# Shaping a nanobody against a putative viral excise

Target sequence: MGTDRKNWKIIKASSERNLKLFQVAECIGMTAPTFNRSINGKRPFTIDEKRSLSKLFRIPQKKLFAADNENE

Starting nanobody sequence: QVQLQESGGGLVQAGGSLRLSCAASGIIEEINSVAWYRQTPGKQRERIAIIVGSGVKKYVDSVKGRFTISRDDAKNTMYLQMNSLIPEDTAVYYCNLVAWVSNRIQFFWGRGTQVTVSS

Co-folded model of the target and the binder:
Amino acid sequence: MGTDRKNWKIIKASSERNLKLFQVAECIGMTAPTFNRSINGKRPFTIDEKRSLSKLFRIPQKKLFAADNENE
Amino acid sequence: QVQLQESGGGLVQAGGSLRLSCAASGIIEEINSVAWYRQTPGKQRERIAIIVGSGVKKYVDSVKGRFTISRDDAKNTMYLQMNSLIPEDTAVYYCNLVAWVSNRIQFFWGRGTQVTVSS
Repeated sequence: MGTDRKNWKIIKASSERNLKLFQVAECIGMTAPTFNRSINGKRPFTIDEKRSLSKLFRIPQKKLFAADNENE
Repeated sequence: QVQLQESGGGLVQAGGSLRLSCAASGIIEEINSVAWYRQTPGKQRERIAIIVGSGVKKYVDSVKGRFTISRDDAKNTMYLQMNSLIPEDTAVYYCNLVAWVSNRIQFFWGRGTQVTVSS
């Protein structure tokens, strides 16, 4: 069974900074519906979107988008 | 306290050009994104141009090819070069700045500047 993983690291980073998800979407030039699809694992973030999120949150891209080790 | 000051608006004939400037005063640690919005009476404010944190520029179709957003981080200033203006570009233009200030990401808005394009 495959999983559509929520991007909970992005949700957590937004919450810690008192940002609503629609505000995050605006800051990186995405529409709210498209951003929500990416948050819910239905659409991968592009390289550019990942860079923008990394700079917004001041979290290195590899840390922000690191896959959890599901087999551990 | 960070404040935005817009300039460069005014009255211009169709086909003309204007350059809007938006200067930020105060202490900014790092600019994240810069954007221009516009609003006509009775309508919602719309974002027409943005430079996102990665540096990529995005425009709505109605201004693509005619408007150019840019930023000068050394001066904490952003610009909107508006060419080939048409009466439909008549609106109040607002600058928007998202930046790290006092170790927090914060949003700042200008007061707006009127652009009027006459036939």

The target is a putative excise from a viral metagenome, possibly just one domain of it. The site is mostly helical, with Q23, E26, C27 and I28 in one stretch, D48, R51, S52, K55, L56 and F57 in another, and L19, G29 and R58 in loops. Both chains are numbered sequentially, without an antibody numbering scheme.

At the start, the binder's CDR1 forms salt bridges from E29 and E30 to target R58. CDR2 faces target I28, G29, D48, R51 and S52, while CDR3 covers target L19, Q23, C27 and L56 through R58. Framework R47 hydrogen bonds to the backbone of target E26.

All structures and outcomes here are computed predictions, and real binding may differ. Each variant is built on the working design, the best one so far, and compared with it. Changes always refer to binder residues.

## CDR2 and its neighbors near target D48 and I28

V56T, in CDR2, is predicted to improve binding. Valine only rests against target D48, whereas threonine keeps that contact and adds a hydrogen bond. The two have nearly the same shape, so the benefit probably comes from offering the carboxylate a hydroxyl in place of a methyl. T56 enters the working design.

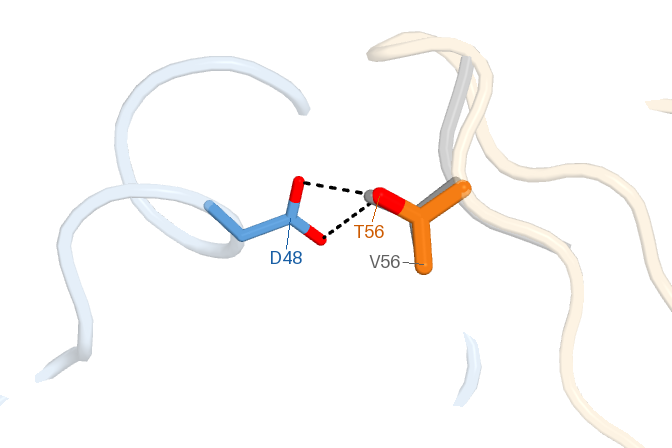
V56T beside target D48, with the old side chain gray, the new one orange and target residues blue. Only one of the repeated predictions is pictured each time, with dashes for its possible hydrogen bonds; only those that persist from model to model count as bonds in the text.

Together, S33R in CDR1 and T56D in CDR2 are predicted to impair binding. Arginine gains a salt bridge to target E26 and leans on C27, which serine only grazes. Aspartate, however, replaces the hydrogen bond to target D48 with a nearby like charge. That repulsion may outweigh the new salt bridge, and neither change is kept.

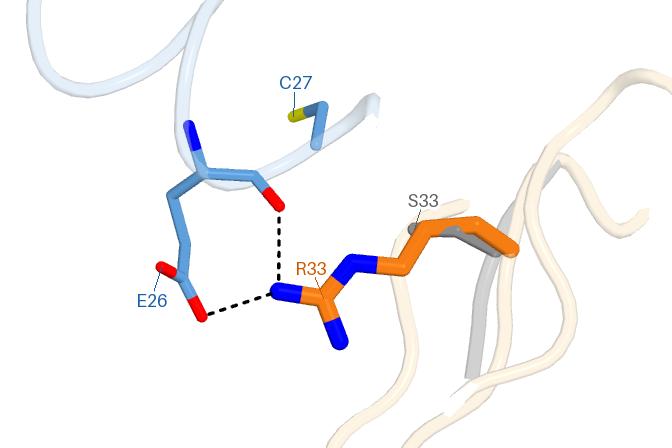
S33R with target E26 and C27.

The combination of S33T, S54E, T56Y and I105L is predicted to diminish binding sharply. T33 gains a hydrogen bond to the backbone of target C27, and binder E30 pairs with target K55. But positions 54 and 56 both lose their hydrogen bonds to target D48, position 54 loses its backbone bond to target S52, and L105 in CDR3 falls short of target L19. The losses plausibly dominate, though no single change can be blamed.

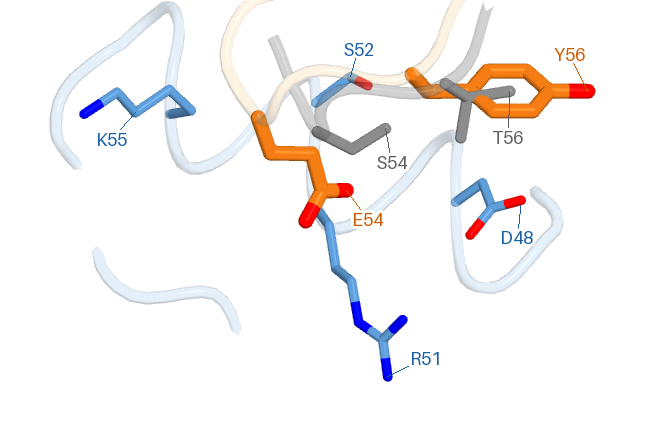
S54E and T56Y near target D48, R51, S52 and K55.

V52F alone is predicted to impair binding severely. Valine in CDR2 sits against target I28, and with phenylalanine the complex has no reliable modelled arrangement. The ring is probably too large for this space, so the working design keeps valine.

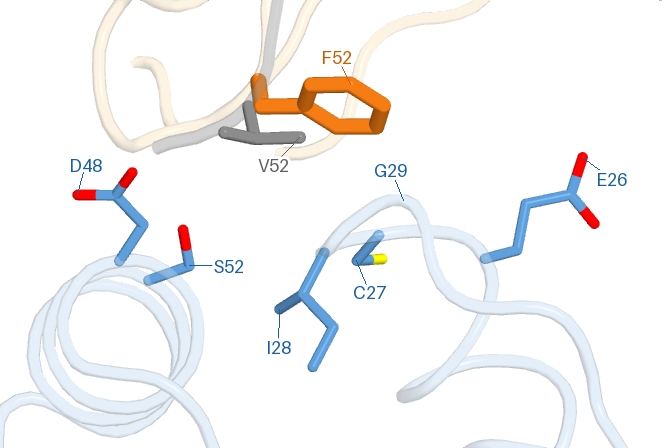
V52F among target E26, C27, I28, G29, D48 and S52.

## CDR3 over target L19, C27 and L56

Pairing I105L with F107Y in CDR3 is predicted to diminish binding greatly. Both original residues touch target L19, and neither replacement does. L105 retains target L56, while Y107 stays on target C27 and hydrogen bonds to the backbone of Q23. One polar bond seems a poor exchange for covering an exposed leucine.

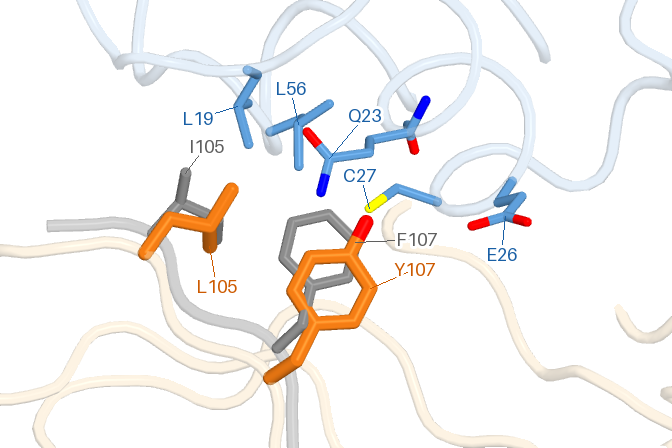
I105L and F107Y with target L19, Q23, E26, C27 and L56.

With N32I in CDR1 alongside F107Y, the variant is predicted to impair binding. I32 adds target K55 to the L56 contact that asparagine makes, but Y107 holds only target C27, and binder I105 also slips off target L19. Elsewhere, binder S54 loses its bond to target D48, binder R71 nears the like charge of target K55, and binder N103 gains a bond to target R58. Uncovering L19 may again contribute.

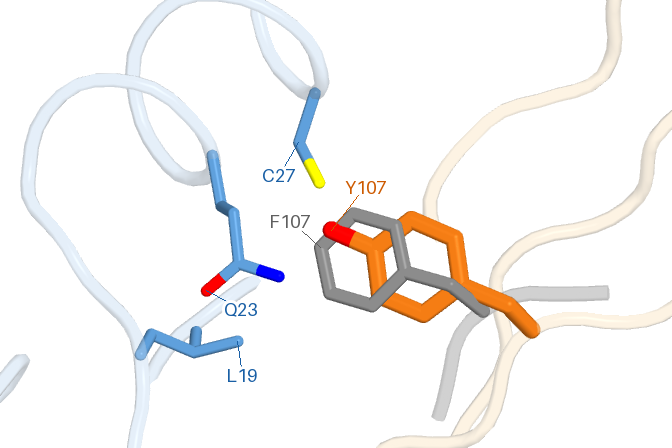
F107Y near target L19, Q23 and C27.

On its own, F107Y is predicted to diminish binding. Tyrosine contacts target Q23 and C27 and bonds to the Q23 backbone, yet gives up L19, while binder S54 loses touch with target R51. All three tyrosine variants leave L19 at this position, suggesting that the hydroxyl shifts the ring away from a useful hydrophobic contact. F107 stays.

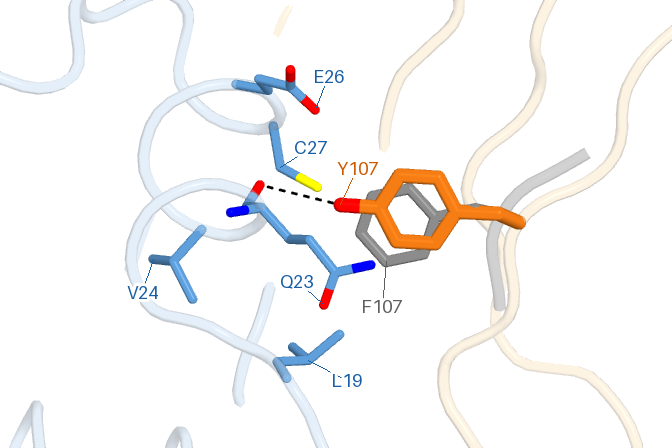
F107Y with target L19, Q23, V24, E26 and C27.

A large loss of binding is predicted for S33Y, S54T, V98F and W100Y together. Y33 reaches target E26 and C27, and F98 in CDR3 extends from target C27 to L19 and L56. Y100 keeps tryptophan's bond to the target L56 backbone and its contact with R58, but loses F57. In CDR2, T54 lacks serine's hydrogen bonds, and T56 loses its bond to target D48. The added bulk may displace CDR2, so broader contact need not mean a better fit.

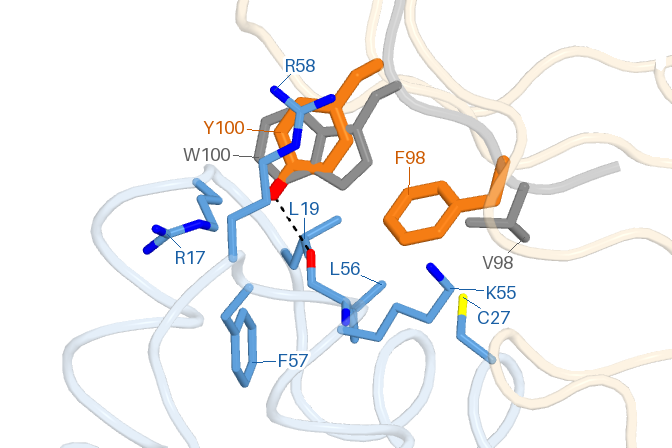
V98F and W100Y with target R17, L19, C27, K55, L56, F57 and R58.

## The loops along target S52 to R58

G53Q and K58Q, both in CDR2, are predicted to impair binding strongly. Glycine and lysine make only glancing contacts here, whereas Q53 lies against target K55 and Q58 bonds to the backbone of target G29. Binder I105 also reaches target R17. However, binder S54 loses its hold on target D48, R51 and S52, perhaps because a side chain at 53 reshapes the turn. The working design still carries only V56T.

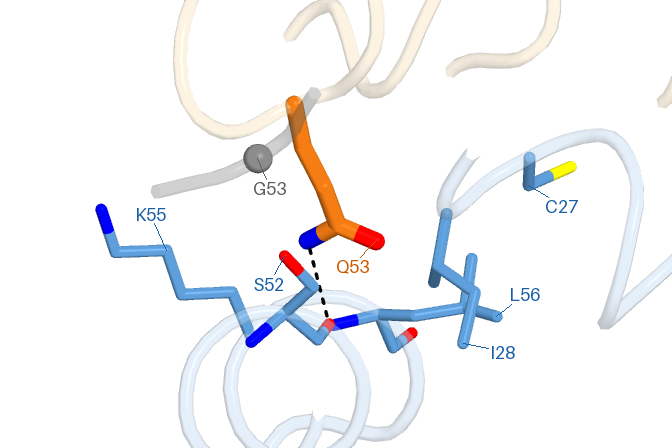
G53Q near target C27, I28, S52, K55 and L56.

The set V52T, S54G, W100Y and R104Q is predicted to boost binding. T52 preserves valine's contact with target I28 and adds a hydrogen bond to target S52. G54 gives up serine's bonds and only skims the helix. Y100 loses target F57 but retains R58 and the L56 backbone bond, and binder N103 gains a bond to target R58. Position 104 has no lasting contact before or after. The new bonds and a more flexible turn may help, but the credit belongs to the group, and all four changes are carried forward.

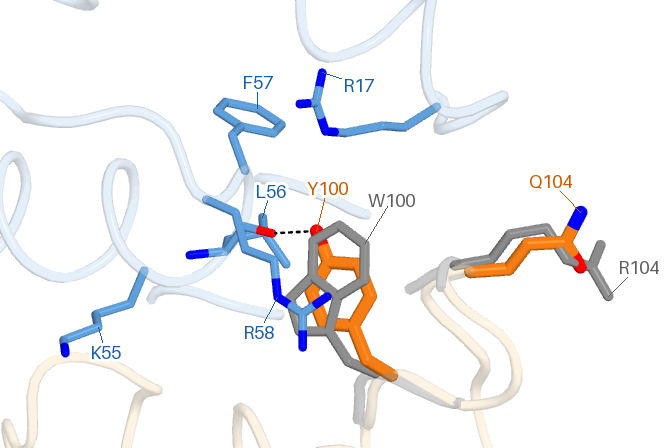
W100Y and R104Q with target R17, K55, L56, F57 and R58.

N32F with I105V is predicted to diminish binding. F32 spreads from target L56 onto C27, I28, S52 and K55, and binder S33 bonds to the target C27 backbone. Binder T52 switches its hydrogen bond from target S52 to D48. Meanwhile, the shorter V105 loses target L19, as does binder F107. The extra contact in CDR1 apparently does not compensate for exposing that leucine.

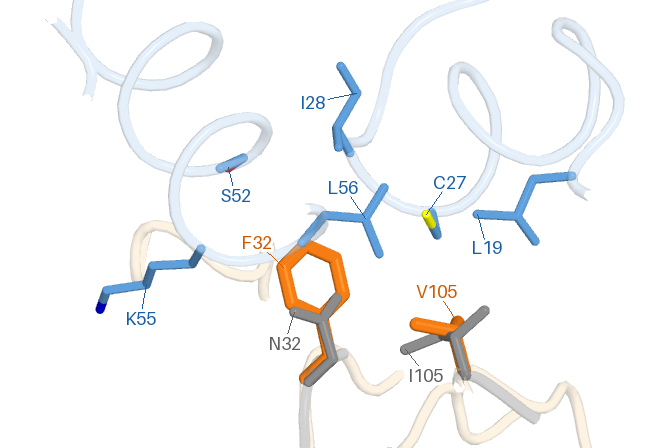
N32F and I105V with target L19, C27, I28, S52, K55 and L56.

Combining I50V, G53D, N103T and F107Y is predicted to impair binding heavily. The original residues touch target G29, graze K55, bond to R58 and cover L19, Q23 and C27, respectively. The variant has no dependable placement on the target, so new contacts cannot explain the result. Only F107Y is already predicted to be harmful alone.

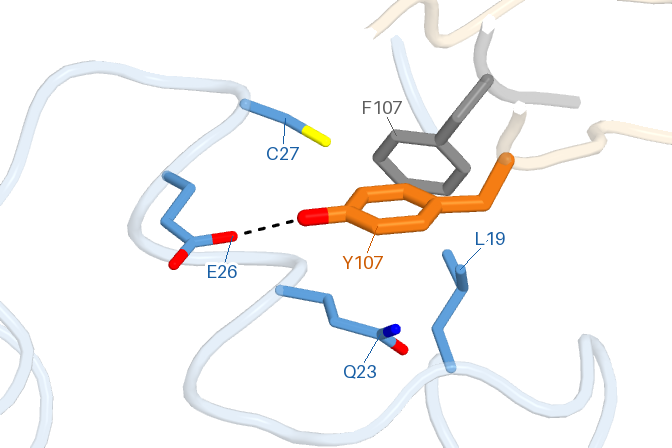
F107Y alongside target L19, Q23, E26 and C27.

E29G, N32L, S33L and G54D together are predicted to diminish binding drastically. Again the modelled complex is too uncertain to read. E29G removes a salt bridge partner for target R58, and G54D adds an acid to the turn near target D48. The leucines replace polar residues beside target L56 and C27. Any of these could contribute, and none is kept.

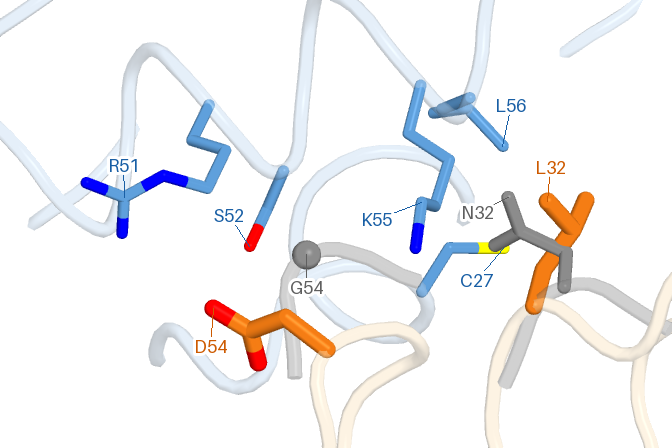
N32L and G54D with target C27, R51, S52, K55 and L56.

## CDR2 between target I28 and S52

T52R is predicted to impair binding markedly. Arginine still touches target I28 and S52, and trades threonine's bond to S52 for one to the I28 backbone. Binder G53 gains a backbone bond to target S52. These contacts do not explain so large a loss, but taken with V52F, the result suggests that only a compact side chain fits here.

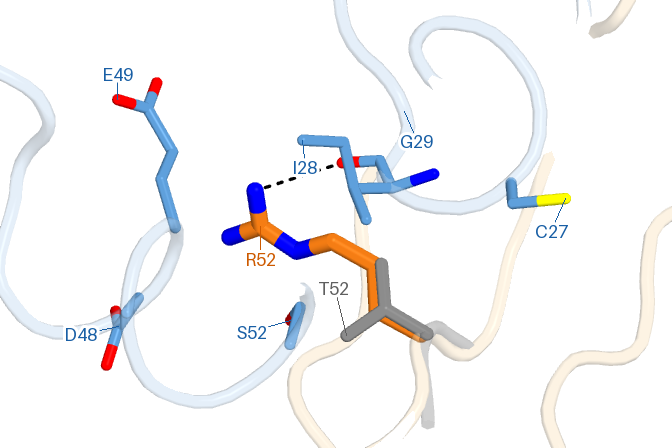
T52R among target C27, I28, G29, D48, E49 and S52.

For G54E, the prediction is diminished binding. Glutamate meets target R51 and S52 more fully than glycine does, but brings its negative charge close to target D48. Repulsion is a likely cause, consistent with the earlier variants carrying an acid at 54. Glycine remains.

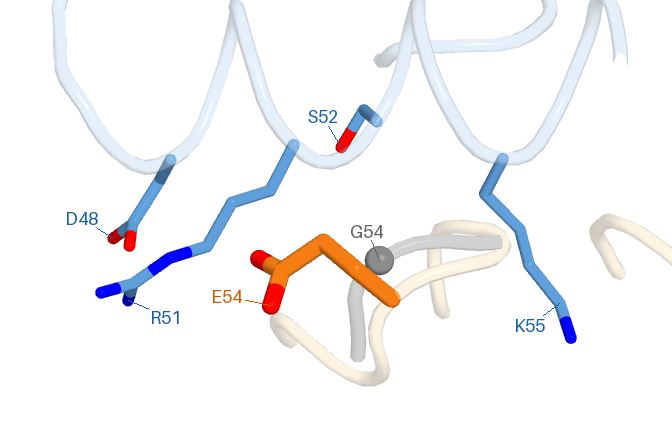
G54E beside target D48, R51, S52 and K55.

## Contacts around target C27, G29 and R58

I50N in CDR2 with Y100W in CDR3 is predicted to impair binding substantially. Asparagine only brushes target E26 and G29, where isoleucine rests on G29. Tryptophan regains target F57, but the bond to the L56 backbone disappears, as does binder N103's bond to target R58. Since W100 makes that backbone bond in the starting design, tryptophan alone may not be the cause.

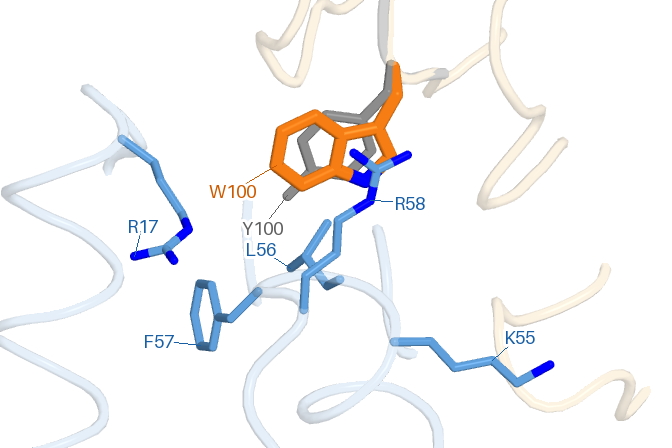
Y100W with target R17, K55, L56, F57 and R58.

S33V in CDR1 with K57I in CDR2 is predicted to improve binding. Valine settles against target C27, which serine scarcely reaches, and position 57 stays clear of the target. Binder N32 gains a bond to the target K55 backbone, while binder I50 eases off target G29. A small hydrophobic group plausibly suits the cysteine, although an indirect effect of I57 cannot be excluded. Both changes join the working design.

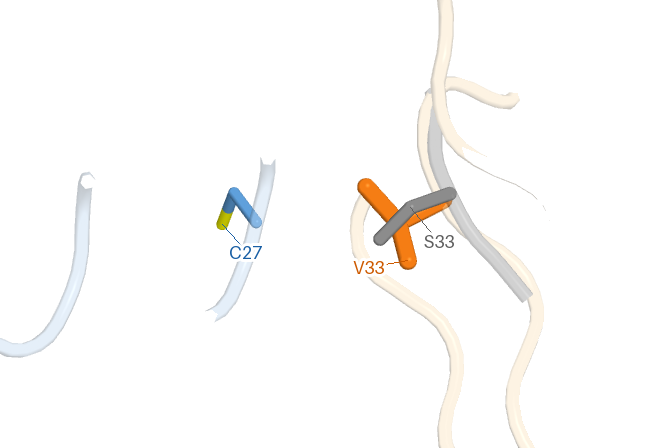
S33V next to target C27.

N32Q, I50L, Y100N and F107W together are predicted to diminish binding steeply. Q32 reproduces asparagine's contacts, L50 remains at the margin, and W107 adds target Q23 to L19 and C27. The clearest loss is at N100, which still touches target R58 but no longer bonds to the L56 backbone. Asparagine may be too short to reach it, though four changes leave the cause open.

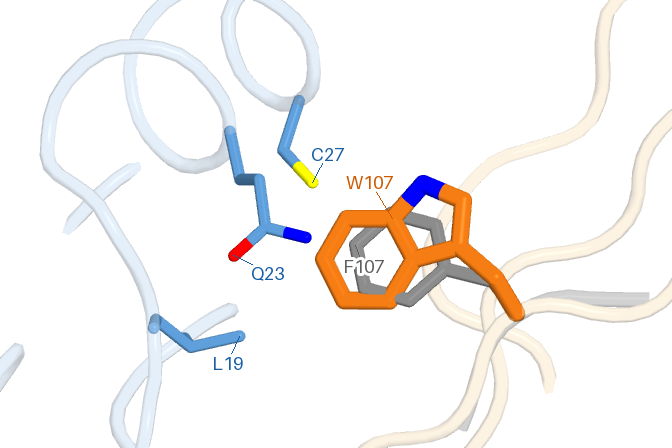
F107W with target L19, Q23 and C27.

## The whole interface

The best design carries S33V, V52T, S54G, V56T, K57I, W100Y and R104Q. It is predicted to bind far better than the starting nanobody, and its interface is modelled with confidence.

Final sequence: QVQLQESGGGLVQAGGSLRLSCAASGIIEEINVVAWYRQTPGKQRERIAIITGGGTIKYVDSVKGRFTISRDDAKNTMYLQMNSLIPEDTAVYYCNLVAYVSNQIQFFWGRGTQVTVSS

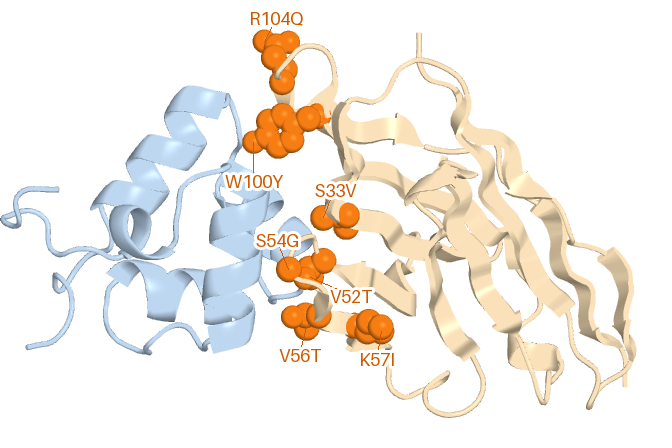
The whole final complex, with the target pale blue, the binder pale orange and side chains that differ from the start as orange spheres.

The predictions favor hydrophobic cover for target L19, C27 and L56, supplied by binder V33, V98, I105 and F107. Around target R58, they favor keeping the binder's acidic E29 and E30, the hydrogen bond from N103, and an aromatic residue at 100 that can bond to the target L56 backbone. Binder N32, R47 and K58 add bonds to the target backbone at K55, E26 and G29.

In CDR2, small residues are favored: threonine at 52 to meet both target I28 and S52, and glycines at 53 and 54. Threonine is preferred to valine at 56, although its bond to target D48 is not among the final design's main contacts. The predictions argue against large side chains at binder position 52, acids near target D48, tyrosine at binder position 107, and changes that uncover target L19, even when they add contacts elsewhere.